# Side-chain chemistry at a nanobody interface with a BrnT family toxin

The site examined on this bacterial BrnT family toxin posed a problem of mixed chemistry. Its helix, strand and loop residues placed hydrophobic side chains among charges of both signs, so a binder had to cover nonpolar surface without stranding a charged group away from water or a partner. The binder was a 113-residue nanobody, numbered sequentially along its chain, as was the target. All structures and binding effects described here came from computation rather than measurement.

Target sequence: MKIEKVVIPAGIENKIESKHNVRVNEIRQALINEPRIRFAEKGNVKGNDVYVAFGRTFGGRYLSVFFVYKPENKTGIVISARDMTKKERKAYGKK

Starting design: DVQLVESGGGLVQPGGSLRLSCAASESNFALHFMAWYRQGPGEQRELVAVIWTDGTTDYADSVKGRFTISRDNAKNMVYLLMSNLRPEDTAVYYCNRNRERPWGQGTQVTVSS

The two are predicted to dock like this:
């Protein structure tokens, strides 16, 4: 999976920042800086499946980013983001 | 055929400036974010700067405020203006889209007295 564009809707951006103190630039960075992407949840509508990217910001912060992937224009539409759990961080570092 | 050609590196004193260029032969250049990476001696290749298709930029903390990434979609070019260079900026610099193979040959930047 290759992500060329990142869309973070304004309502989602505000929610992520207020709830998890994660900024838009951090989300973009985590999606392209050696991300490990996994299928997370099947969508109710074709093309709405949810994926999670485990990635690092350029400052070293470990994020889990949840997004819908649109393969036609290689776009990740972000629906949530938060810090990785301890378990996720351990798995990310080991492969 | 080389898909990416980096140039503009050289030897420069601390505090100096350099402008790196990256020529891409790809027809869909404007549809991709572009990035500069660097690799110091014995180190892994690290991401330094990104320019997205909408012109938004992201920088590694170590270069923020000193480096400026830009692009010219009409010429299929990406640039990295490096200012106030430090010895720790010494590396081979590469442009790429998303760590796509093959990498270009890179351009050597050496910052030394």
């Amino acid at each position: 999976m290759k992500i060329e564009k990142v869309v973070i809707p304004a309502g989602i951006e505000n929610k992520i920042e207020s709830k998890h103190n994660v900024r838009v630039n951090e989300i973009r960075q985590a999606l392209i800086n050696e991300p490990r992407i996994r299928f997370a949840e099947k969508g109710n509508v074709k093309g709405n499946d949810v994926y999670v990217a485990f990635g690092r910001t350029f400052g070293g912060r470990y994020l889990s980013v949840f997004f819908v992937y649109k393969p036609e224009n290689k776009t990740g539409i972000v629906i949530s983001a938060r810090d990785m759990t301890k378990k996720e961080r351990k798995a990310y570092g080991k492969k | 055929d080389v898909q990416l050609v980096e140039s503009g590196g050289g030897l420069v004193q601390p505090g100096g400036s350099l402008r790196l260029s990256c020529a891409a032969s790809e027809s869909n250049f404007a549809l991709h974010f572009m990035a500069w990476y660097r690799q110091g001696p014995g180190e892994q290749r690290e991401l330094v700067a990104v320019i997205w298709t909408d012109g938004t930029t992201d920088y590694a903390d170590s270069v923020k405020g000193r480096f400026t990434i830009s692009r010219d979609n009409a010429k299929n070019m990406v640039y990295l203006l490096m200012s106030n260079l430090r010895p720790e900026d010494t590396a081979v610099y590469y442009c790429n889209r998303n760590r796509e193979r093959p990498w270009g040959q890179g351009t050597q930047v050496t910052v030394s007295s």

In the starting model, binder F33, L47, V50 and W52 together covered target V6, I32 and F58, while binder H32 and the F33 backbone hydrogen-bonded to target E4. Binder D58, R99 and E100 formed salt bridges with target R28, E34 and K2, respectively. Each variant was made from, and compared with, the best design so far, termed the working design.

## 1. W52Y, D58E and E100Q

With W52Y, D58E and E100Q, predicted binding was greatly weakened relative to the starting design. Binder W52 had rested against target V6, R28 and I32, while D58 and E100 had paired with target R28 and K2. The variant could not be placed reliably, but a smaller ring, a longer acid and a lost charge may each have contributed.

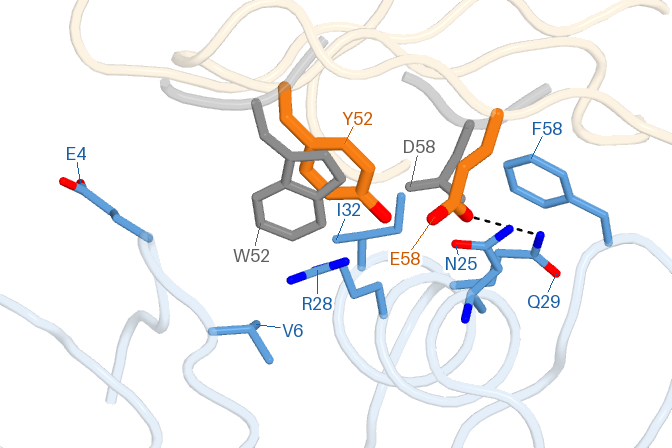
Binder D58E and W52Y near target V6, R28, Q29 and I32, with old side chains gray, new ones orange and target residues blue. Each close-up shows one of several predicted models, with close polar atoms joined by dashes; only those that persist from model to model count as bonds in the text.

## 2. D58Q, R97W and N98M

For D58Q, R97W and N98M, modelled binding deteriorated sharply, and no dependable pose emerged. In CDR3, R97 had lain near the like charge of target K2, and N98 had grazed target K2 and I32. Neutralizing binder D58 presumably cost its salt bridge to target R28, although that effect was not isolated.

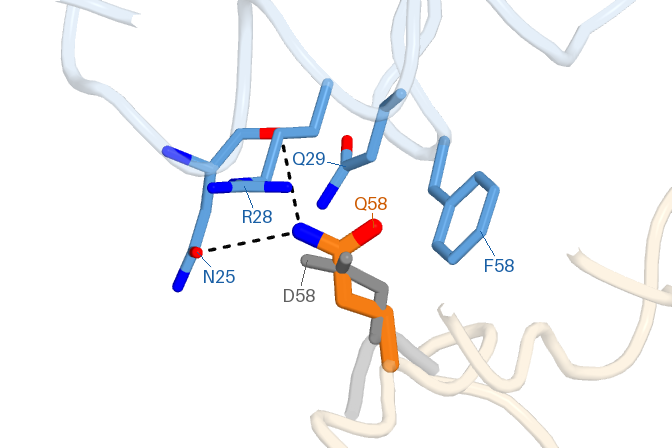
Binder D58Q beside target N25, R28, Q29 and F58.

## 3. T53Q, T57D and D58V

T53Q, T57D and D58V, all in CDR2, were predicted to give a much poorer binder, whose position was uncertain. The threonines had only brushed target K5 and R28. Valine could not pair with that arginine, and an aspartate one position earlier apparently did not compensate.

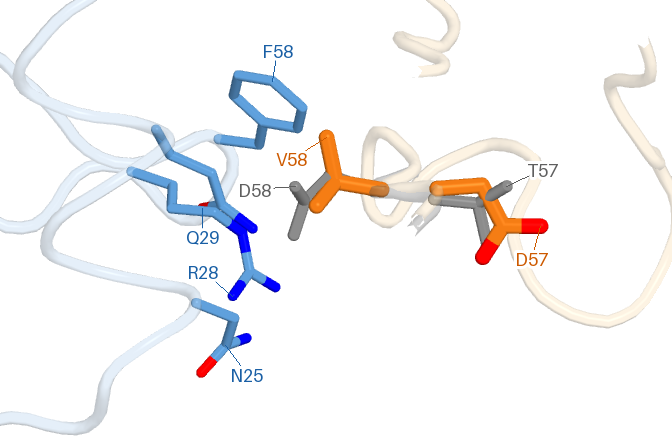
Binder D58V and T57D, overlaid on the earlier pose, near target R28, Q29 and F58.

## 4. Y59M and R97Y

The binder was changed by Y59M and R97Y, and the computed result was impaired binding. Binder Y59 had made only marginal contact with target F58. Replacing R97 might have relieved repulsion from target K2, so the old contacts did not explain the loss, and the new ones were unresolved.

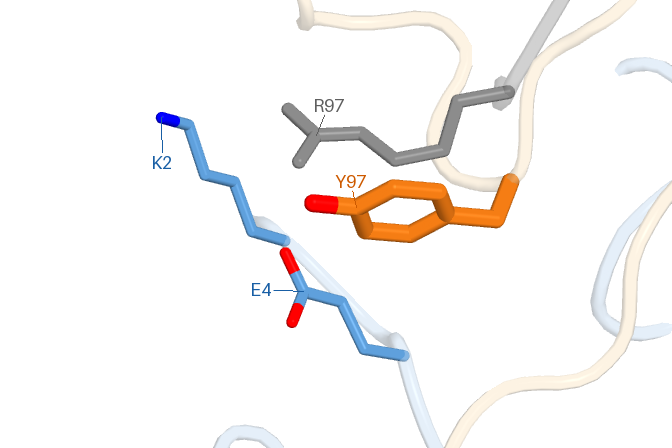
Binder R97Y beside target K2 and E4.

## 5. F33W and R99Y

With F33W and R99Y, predicted binding weakened relative to the working design. In CDR1, F33 had lain against target I32, while R99 in CDR3 had paired with target E34. Crowding by the larger indole and loss of the salt bridge were both plausible, but no trustworthy pose distinguished them.

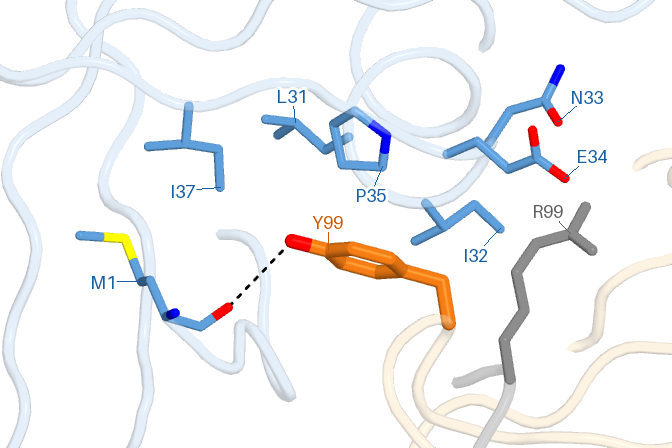
Binder R99Y near target I32, N33 and E34.

## 6. L31I and D58R

After L31I and D58R, computed binding deteriorated severely, leaving the geometry undefined. Binder L31 had scarcely reached target E4. The charge reversal was the likelier cause, since it put an arginine where an acid had faced target R28.

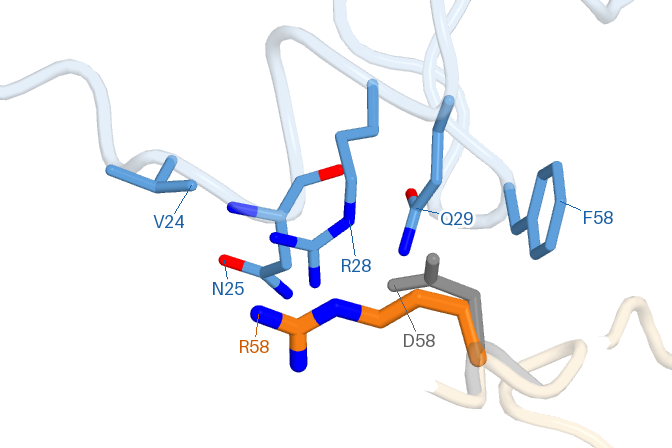
Binder D58R, superimposed on the earlier pose, near target N25, R28 and Q29.

## 7. T57A, R99G and E100Q

T57A, R99G and E100Q yielded what was expected to be a far poorer binder, with no reliable placement. Binder T57 had been peripheral to target R28, but R99 and E100 had paired with target E34 and K2. Removing both CDR3 charges probably mattered, and glycine may also have loosened the loop.

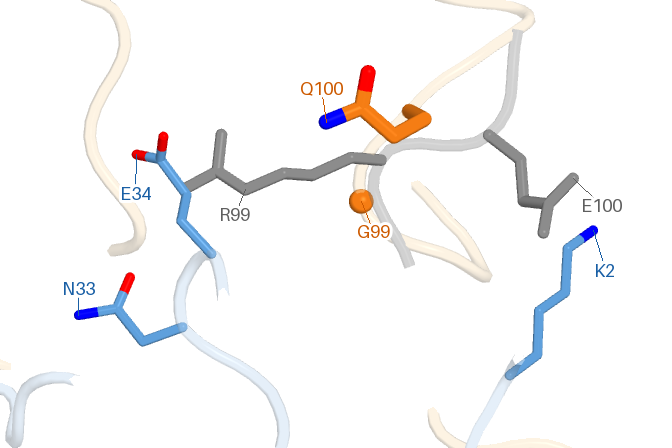
Binder R99G and E100Q, overlaid on the earlier pose, with target K2, N33 and E34.

## 8. Y59K and N98Q

The substitutions Y59K and N98Q were followed by a large predicted impairment. Binder Y59 had only skimmed target F58, as N98 had target K2 and I32. Such light contacts did not account for the loss, and the variant's own contacts could not be assigned.

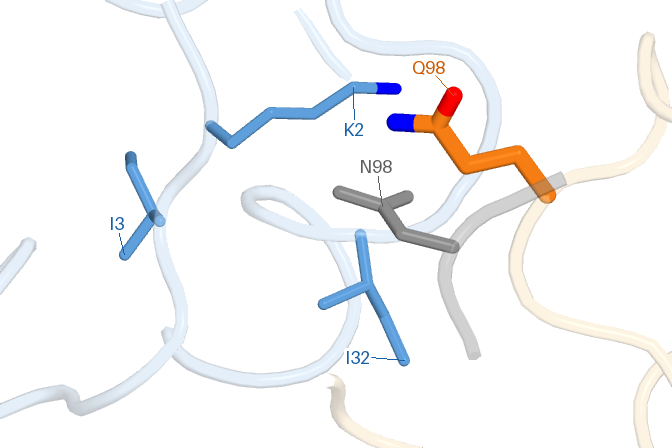
Binder N98Q near target K2, I3 and I32.

## 9. W52D and D58L

With W52D and D58L, modelled binding was greatly weakened, so the starting sequence remained the working design. No credible pose was obtained. Aspartate was presumably a poor replacement for an indole covering target V6 and I32, and leucine offered target R28 no countercharge.

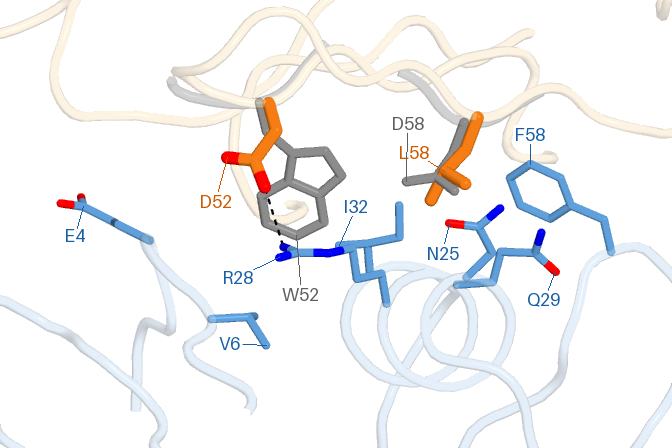
Binder D58L and W52D among target V6, R28, Q29 and I32.

## 10. F33L and N98M

For F33L and N98M, predicted binding improved, and both were carried forward. Binder L33 kept the backbone hydrogen bond to target E4 but gave up the packing against target I32, which M98 now supplied. Elsewhere, binder W52 reached target K5, and T53 hydrogen-bonded to the target E4 backbone. Binder R97 no longer lay close to target K2, and R99 lost its packing against target E34.

Flexible, nonpolar methionine plausibly suited the isoleucine better than asparagine had. However, N98M had also appeared in the unfavorable variant 2, so any benefit depended on its context.

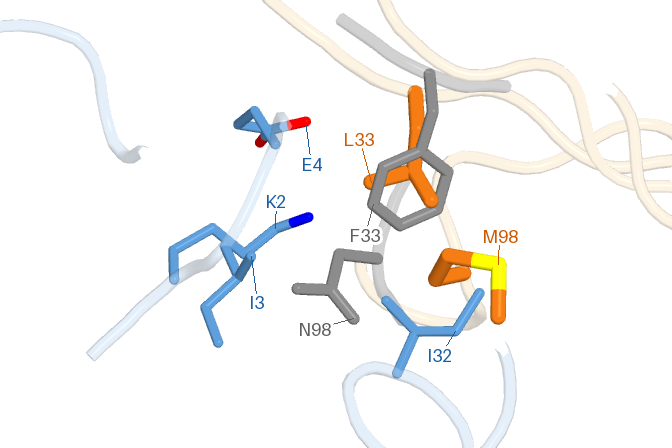
Binder F33L and N98M with target K2, I3, E4 and I32.

## 11. T56L and T57A

T56L and T57A were predicted to give a better binder, which became the working design. Binder position 56 still packed against target R28, and position 57 still only grazed it. Binder W52 gained contact with target I3, and D58 added packing against target R28. Leucine may have matched the arginine's aliphatic stem better than threonine did, although neither substitution was tested alone.

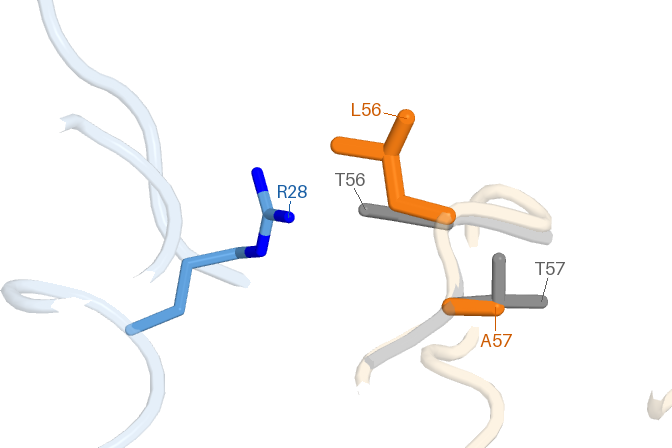
Binder T56L and T57A beside target R28.

## 12. L31E, H32E and R99K

The binder was changed by L31E, H32E and R99K. Computed binding was enhanced, and all three were retained. Binder positions 31 and 32 made only glancing contact with target E4, both in the preceding design and afterwards, while position 99 exchanged a faint contact with target M1 for one with target E34.

The new interactions arose elsewhere. Binder T53 formed a backbone-to-backbone hydrogen bond with target E4, and R97 gained a salt bridge to that glutamate and a hydrogen bond to the target I3 backbone. This suggested an indirect adjustment of the loops, which the substituted residues' own contacts did not explain.

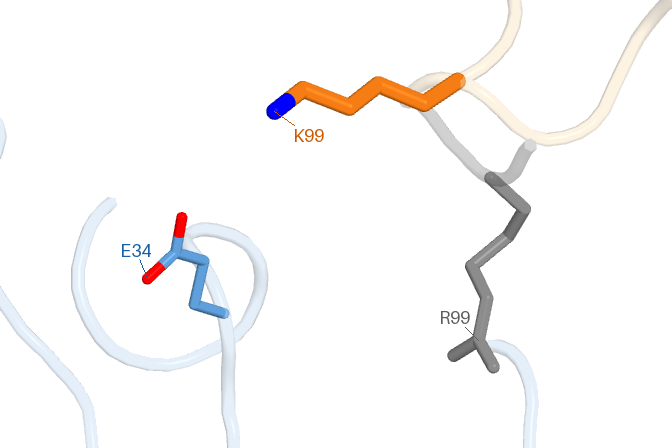
Binder R99K beside target E34, with the old binder laid onto the new pose.

## 13. L56S and E100I

With L56S and E100I, predicted binding was much weaker than in the working design. Binder S56 still touched target R28, and I100 lay against target K2, but the salt bridge to that lysine was gone. Binder D54 also lost contact with target K5. Proximity apparently could not replace charge pairing, though the smaller, polar serine may have shared responsibility.

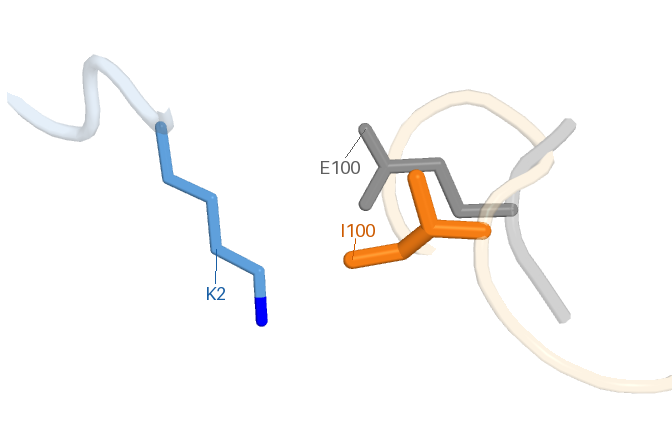
Binder E100I beside target K2.

## 14. E32Y, L33F and L56S

For E32Y, L33F and L56S, modelled binding deteriorated markedly, and the pose became uncertain. Binder E32 had brushed target E4, L33 had bonded to it through the backbone, and L56 had rested on target R28. Phenylalanine had been accommodated at the start, but might now have competed with binder M98 for target I32. Serine also offered the arginine less nonpolar surface.

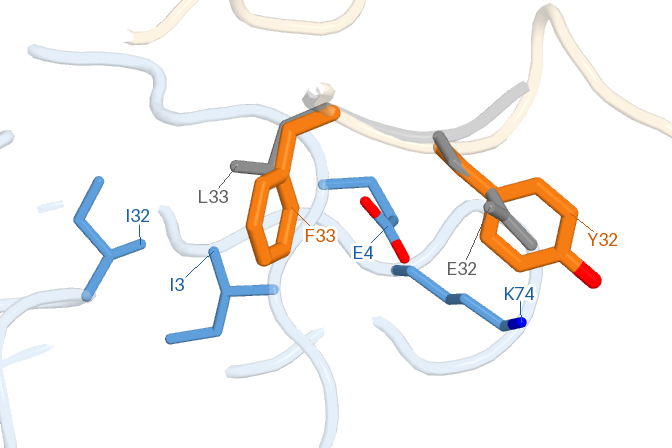
Binder L33F and E32Y, overlaid on the earlier pose, near target I3, E4, I32 and K74.

## 15. L33D and T53L

L33D and T53L were expected to make a far poorer binder, for which no convincing arrangement was found. Both binder positions had hydrogen-bonded to target E4. Aspartate may have repelled that glutamate, while leucine removed threonine's hydroxyl and added bulk where the two backbones met.

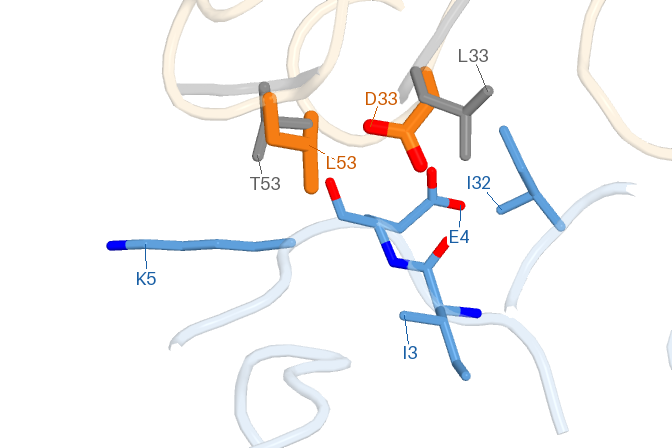
Binder T53L and L33D, superimposed on the earlier pose, with target I3, E4, K5 and I32.

## 16. L33Y and D54N

The substitutions L33Y and D54N brought a severe predicted impairment. Tyrosine might have displaced the backbone bond from binder position 33 to target E4. Binder D54 had lain against target K5, where a neutral amide would offer less attraction. Without a settled pose, both explanations remained tentative.

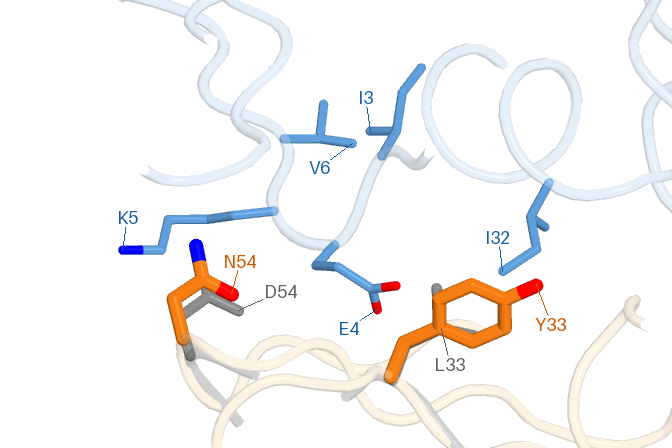
Binder L33Y and D54N near target E4, K5 and I32.

## 17. T53N, D58Y and R101D

With T53N, D58Y and R101D, computed binding was greatly weakened, and the variant could not be positioned with confidence. Binder T53 had bonded to target E4, while D58 had paired with target R28, hydrogen-bonded to target Q29 and touched target F58. Reversing the charge of binder R101 near target K2 was electrostatically reasonable, but any gain was probably outweighed by disruption in CDR2.

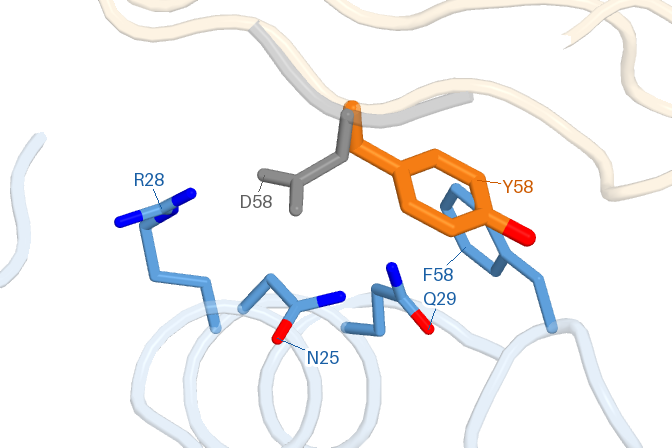
Binder D58Y, overlaid on the earlier pose, near target N25, R28, Q29 and F58.

## The resulting design and the preferences of the site

Variant 12 was the best overall and was predicted to bind far better than the start, with a confidently modelled interface. It carried L31E, H32E, F33L, T56L, T57A, N98M and R99K.

Final design: DVQLVESGGGLVQPGGSLRLSCAASESNFAEELMAWYRQGPGEQRELVAVIWTDGLADYADSVKGRFTISRDNAKNMVYLLMSNLRPEDTAVYYCNRMKERPWGQGTQVTVSS

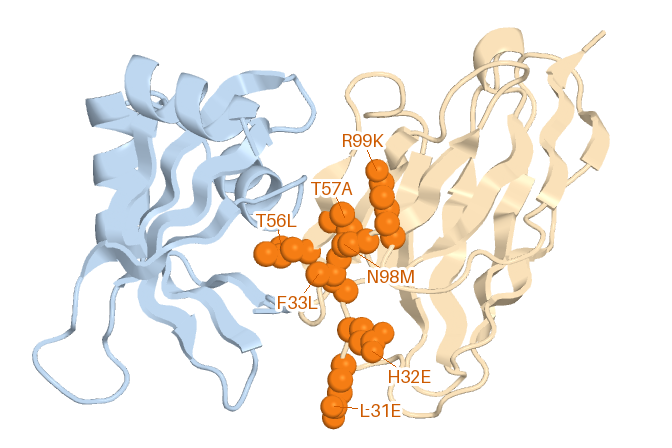
The whole final complex, with the target pale blue, the binder pale orange and side chains that differ from the start as orange spheres.

The predictions favored a nonpolar core bordered by matched charges. On the binder, this meant a broad aromatic at W52, spanning target I3 to V6, R28 and I32, and aliphatic side chains at L47, V50 and M98 to cover target F58 and I32. Binder L56 lay along target R28, while L33 and the small, polar T53 hydrogen-bonded to target E4. The favored charges were aspartate at binder position 58 for target R28, glutamate at 100 for target K2, and arginine at 97 for target E4.

The predictions disfavored every variant that replaced binder W52, T53, D58, R97 or E100, even one with the conservative D58E. They also argued against serine at binder position 56, an uncharged residue at 99, and an aromatic or acidic replacement for L33. Because substitutions always came in combination, these preferences were inferences, best supported for the aspartate facing target R28.